# Side-chain requirements of a nanobody against a cystatin domain

A surface built from β-strands poses a mixed chemical problem. Nonpolar side chains lie beside charged ones and beside exposed backbone groups, so a binder must cover the former while replacing the hydrogen bonds that the others make with water. Here the surface belongs to a cystatin domain-containing protein from Artiodactyla, and the binder is a nanobody. Every structure and binding outcome below is computed, and none comes from measurement.

Target sequence: MTRLWGTYQLLLALLVALVAGQHAHKDTDKVLWELKNVSSSSGNVKQCLWFAMQEYNKDSEDKFFFQVVKVLRVQMQVTDRLEYFIDAEISRTNCRKLPNSNENCVVKNTSKLEKRQMCTFCVGALPWHGYFTVMKKQCVDI

Starting nanobody: QVQLVESGGGLVQAGGSLRLSCAASGSIISFFIMGWYRQAPGKQRELVAAIFPAGSIVYADSVKGRFTLSRDNAKNTVYLQMNSLKPEDTAVYYCNVNDDDKYWGQGTQVTVSS

Computed backbone of the complex, before any changes:
Amino acid sequence: MTRLWGTYQLLLALLVALVAGQHAHKDTDKVLWELKNVSSSSGNVKQCLWFAMQEYNKDSEDKFFFQVVKVLRVQMQVTDRLEYFIDAEISRTNCRKLPNSNENCVVKNTSKLEKRQMCTFCVGALPWHGYFTVMKKQCVDI
Amino acid sequence: QVQLVESGGGLVQAGGSLRLSCAASGSIISFFIMGWYRQAPGKQRELVAAIFPAGSIVYADSVKGRFTLSRDNAKNTVYLQMNSLKPEDTAVYYCNVNDDDKYWGQGTQVTVSS
């Protein structure tokens, strides 16, 4: 019996292979400005966003972890990989960054530590290979 | 490199309207955060409105409901429609593209008289 999620991933993998084959043969733009809206609840989107937030927190000089508050919009295009464009609001938690990262970070307070940002993350993904890369992350304070 | 050309500023009476434009060259703006910041004398530069690659728009609380940001990808331009202007909206308005401080316009003065 085939899982529906597994079928979806197989179809995406086949689409990536098709586009990559066309790109190698043709010199055209990828698919190539055709961004499609996708659900923020998709498993691939959750993995991309999780990965992007790990990179964000690792690169941040802030003493506290940030986490996603909400996802506003997600678009995807297919090249030789999946490329997700994720608009998300993130917020500082009350969890300090520590050498041992065993702590839970859940914050929904109007404390003086509140800092919110609106971010865009562009994440390239081959989820069936477990490969993710943050191609771009940009944020503005809100 | 990206060049930004701002226009549309000026002097207007309170309650009036202005429309700011920011045309970009050298890059496709739909792949970047693009928007407007403003700076009044003696104050820090603050975000007014920004549009994100996936199409989300954010506004500062002080302008929400009065200002409207839009993007024309074909002209590589963003517009800020400012309605119901107040004297406290008086500032130099800067267009911004790409990362935080990478590409700024020269600024356009908006002055709202009472």

Numbering is sequential along each chain and follows no antibody scheme. The nanobody initially engages the target through its CDR1 and CDR2 loops. Each mutant is made from the incumbent, the best design so far, and compared with it.

## The CDR2 loop

The first mutant carries G55Q, at a glycine that forms a backbone hydrogen bond with target D87. For binding to the target, the change is predicted to be beneficial, and it enters the incumbent. Glutamine keeps the same bond and shows no new partner, so the contacts leave the gain unexplained.

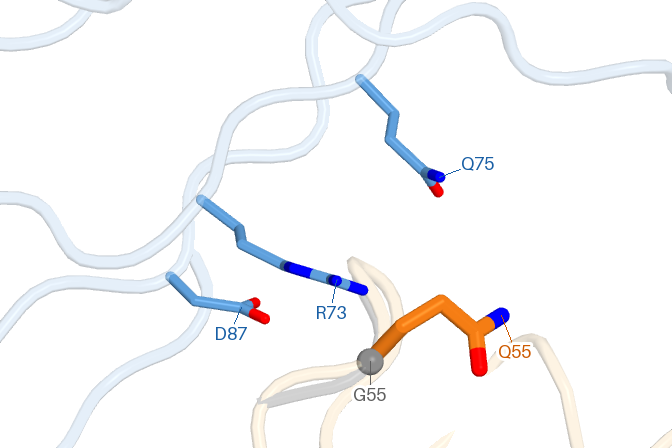
G55Q beside target R73, Q75 and D87, with the old side chain in gray, the new one in orange and target residues in blue. Each close-up shows one of several predicted models, with close polar atoms joined by dashes; the text counts only contacts that most of the models share.

V58N replaces a valine resting against target M118. Swapping it in is expected to leave an about equally good binder, and the incumbent stands. Asparagine still meets that methionine, while binder I33 gains target C139. Position 58 apparently tolerates a small polar residue.

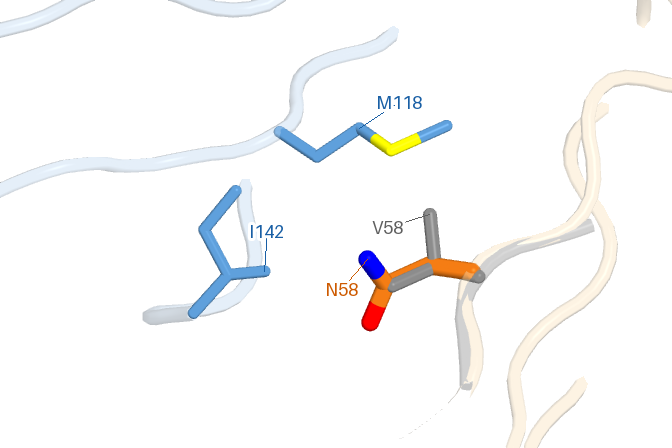
V58N with target M118 and I142.

A54V enlarges an alanine that touches target R73, F85 and D87 and has a backbone hydrogen bond to the last. This change hurts predicted binding severely. The mutant cannot be placed reliably on the target, perhaps because a branched side chain crowds a close-fitting turn.

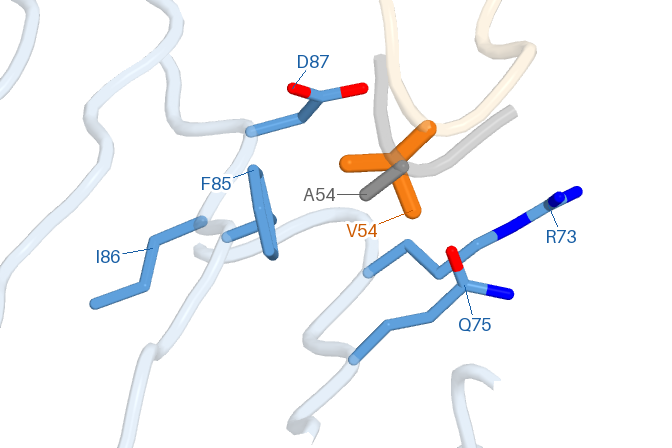
A54V among target R73, Q75, F85 and D87.

## CDR1 and CDR2 along the strands

In CDR1, I33V shortens an isoleucine lying against target T120, Q138 and V140. The prediction classes it as strongly affinity-reducing. Valine retains the first two partners and adds a backbone hydrogen bond to target Q138, while binder F52 gains target T120. Position 33 no longer reaches target V140, however, which suggests that this nonpolar contact outweighs the additions.

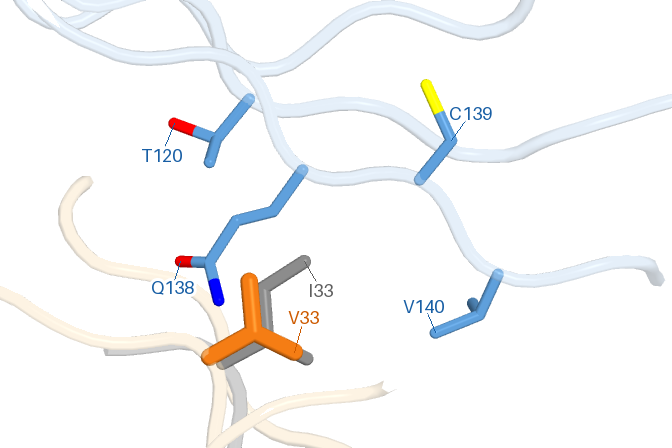
I33V with target T120, Q138, C139 and V140.

The next mutant combines P53L, A54V and Q55G. In the incumbent, the proline touches target T120, the alanine meets target R73, F85 and D87, and the glutamine has a backbone bond to that aspartate. Against the target, the combination makes for a worse predicted binder. Leucine adds target F85, and valine adds target Q75 while its backbone bond shifts to target R73. Glycine only grazes the surface, and binder I33 loses target T120. The loss of backbone bonds to target D87 may be responsible, although no single change can be blamed.

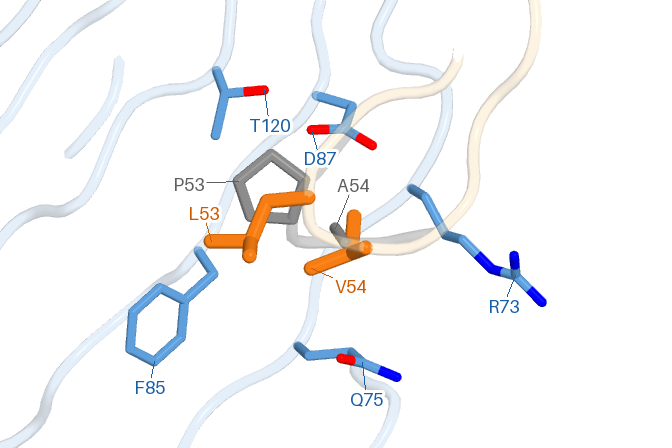
A54V and P53L with target R73, Q75, F85, D87 and T120.

V58Y puts an aromatic ring in place of the valine beside target M118. Its modelled effect on binding is beneficial, and it joins G55Q in the incumbent. Tyrosine keeps the methionine contact and extends to target I142, plausibly covering nonpolar surface beyond the reach of valine or asparagine.

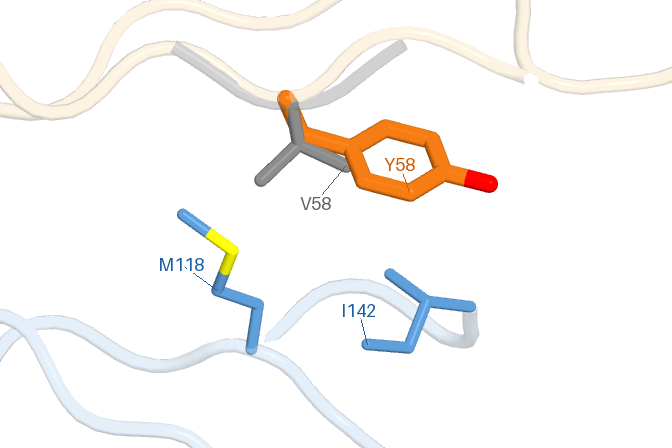
V58Y with target M118 and I142.

A54V is now made in this incumbent, where the alanine still adjoins target R73, F85 and D87. The swap is predicted to leave a far weaker binder. Valine gains target Q75 and a backbone bond to target R73, but binder Q55 loses its bond to target D87. Binder F31 and L47 also part from target F85 and V140, respectively. The added bulk seems to be accommodated at the expense of the wider interface.

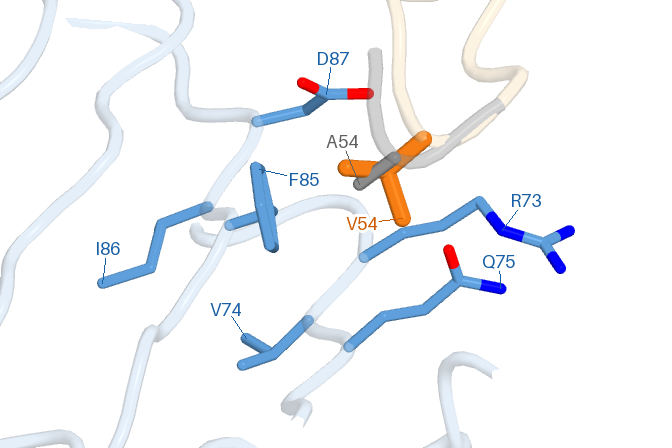
A54V with target R73, V74, Q75, F85, I86 and D87.

## Contacts around target D87, Q138 and V140

I33L, Q55E and S56D come together. The isoleucine spans target T120, Q138, C139 and V140. The glutamine touches target R73, the serine touches target L72, and both hydrogen-bond to target D87. This set hurts predicted binding greatly, and no dependable bound arrangement emerges. New carboxylates beside an aspartate could be repelled, and leucine branches differently from isoleucine, but these effects cannot be separated.

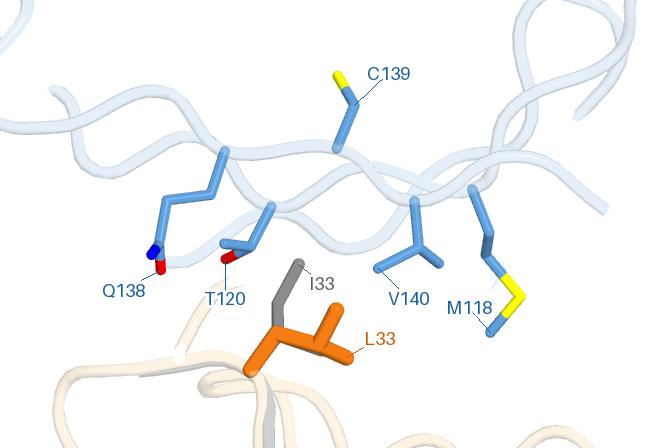
I33L, laid onto the earlier design's pose, with target M118, T120, Q138, C139 and V140.

A54H, Q55K and N98Y alter both the turn beside target R73 and D87 and a CDR3 asparagine that hydrogen-bonds to target Q138 and the backbone of target C139. The computed verdict is strongly affinity-reducing. The mutant's placement is uncertain, so crowding at position 54, repulsion between the lysine and target R73, and lost CDR3 bonds remain conjectures.

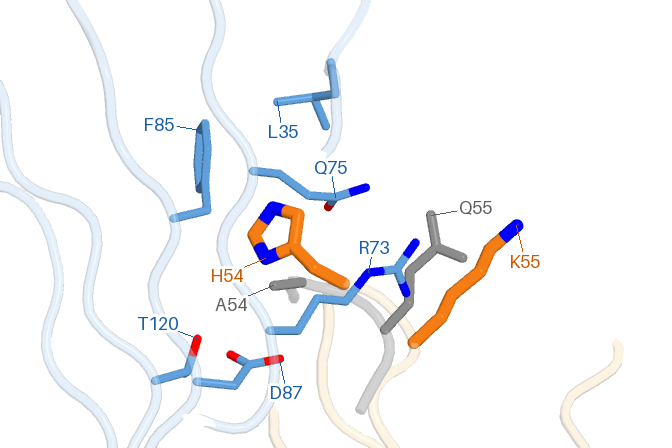
A54H and Q55K with target L35, R73, Q75, F85, D87 and T120.

F52I removes a ring that lies across target D87, M118, C119 and V140. Against this target, it makes for a far worse binder in the prediction. No trustworthy complex results, and a likely reason is that isoleucine cannot reproduce the broad, flat face of phenylalanine.

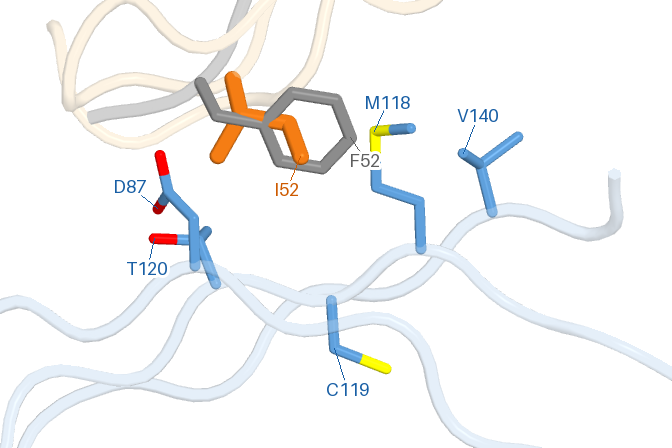
F52I with target D87, M118, C119, T120 and V140.

I33T places a smaller, polar residue where isoleucine meets target T120, Q138, C139 and V140. For predicted binding, it is highly detrimental. Threonine merely brushes target T120 and Q138, and binder F52 loses target C139's sheet neighbourhood contact at C119, although binder A54 gains target Q75. As with valine, insufficient nonpolar reach is the probable cause.

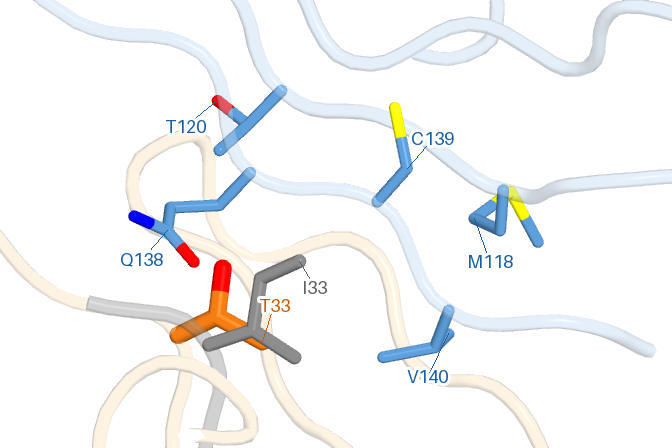
I33T with target M118, T120, Q138, C139 and V140.

## Contacts around target F85 and M118

F31L, F52L and Y58N replace three aromatic residues. Binder F31 touches target F85, C122 and K136, binder F52 covers target D87, M118, C119 and V140, and binder Y58 meets target M118 and I142. Swapping in all three is expected to leave a much weaker binder. Position 31 keeps only a glancing contact with target K136, position 52 loses target C119 and V140, and position 58 loses target I142. Binder L47 also leaves target V140, while binder A54 gains target Q75. Reduced nonpolar coverage probably accounts for the decline.

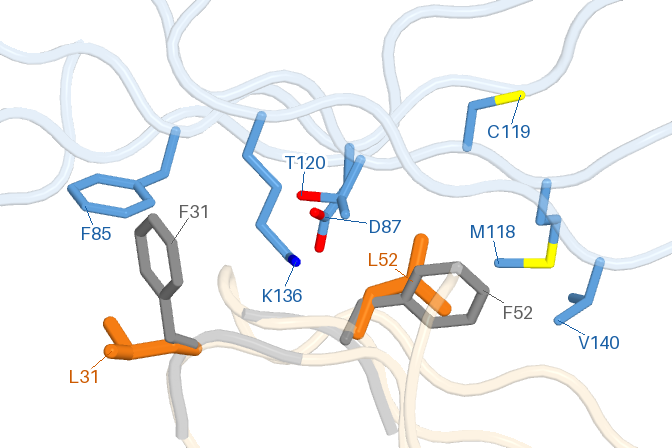
F52L and F31L with target F85, D87, M118, C119, K136 and V140.

F31L, F52V and Y58H act on the same rings, which together extend from target F85 across M118 to I142. These changes hurt modelled binding severely. The complex is too uncertain for contacts to be assigned, but the outcome agrees with the other mutants lacking binder F52.

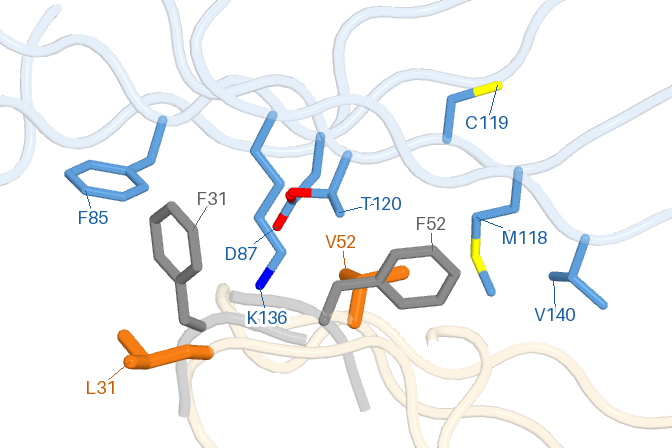
F52V and F31L with target F85, D87, M118, C119, K136 and V140.

A54K introduces a long, positive side chain where alanine fits against target R73, F85 and D87. It is predicted to be strongly affinity-reducing. Lysine lies against target L35 and F85 and forms no salt bridge with the aspartate. Binder F31 gains backbone bonds to target K136 and Q138 but loses target F85, and binder F52 exchanges target D87 for T120. The pattern suggests that a larger residue again displaces the loops.

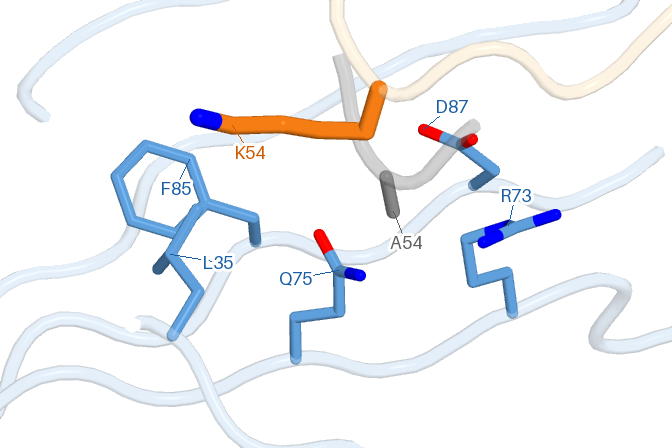
A54K with target L35, R73, Q75, F85 and D87.

F31D, P53L and Y58F replace the ring against target F85, C122 and K136, the proline on target T120, and the tyrosine over target M118 and I142. Together they make for a better predicted binder, which becomes the incumbent. Aspartate forms a backbone hydrogen bond with target K136, leucine adds target F85 and a backbone bond to target T120, and phenylalanine keeps the tyrosine's partners. Binder A54 and Q55 both gain target Q75, the glutamine with a hydrogen bond. Binder F32, I33 and L47 lose target K136, T120 and V140, respectively. Leucine may take over the surface vacated at position 31, but no change is tested alone, and P53L also appeared in a poorer mutant.

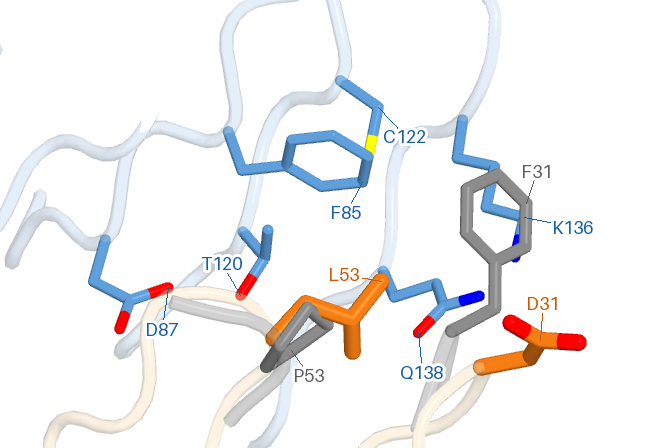
P53L and F31D with target F85, D87, T120, C122, K136 and Q138.

## The interface as a whole

The best design overall carries F31D, P53L, G55Q and V58F. It is predicted to bind far better than the starting nanobody, and its interface is modelled with confidence.

Final sequence: QVQLVESGGGLVQAGGSLRLSCAASGSIISDFIMGWYRQAPGKQRELVAAIFLAQSIFYADSVKGRFTLSRDNAKNTVYLQMNSLKPEDTAVYYCNVNDDDKYWGQGTQVTVSS

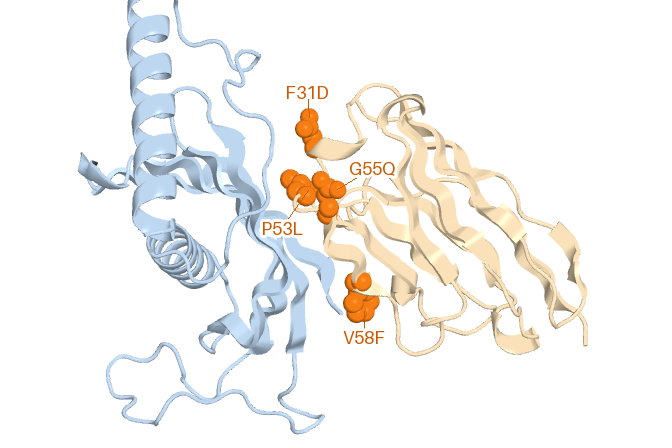
The final complex, with the target in pale blue, the binder in pale orange and the side chains that differ from the start as orange spheres.

The predictions favor an interface carried by CDR2 and supported by binder I33, whose length lets it reach target V140. Position 52 calls for phenylalanine over target M118, C119 and V140. Position 54 calls for a small alanine, in a turn that hydrogen-bonds to target D87 with the help of binder S56. Glutamine is preferred to glycine at 55, and an aromatic ring at 58 extends coverage to target I142. Leucine at 53 and aspartate at 31 are supported only in combination with each other and with phenylalanine at 58.

The predictions disfavor shortening position 33, making 52 aliphatic and enlarging 54. Less certainly, they also argue against placing acidic residues beside target D87.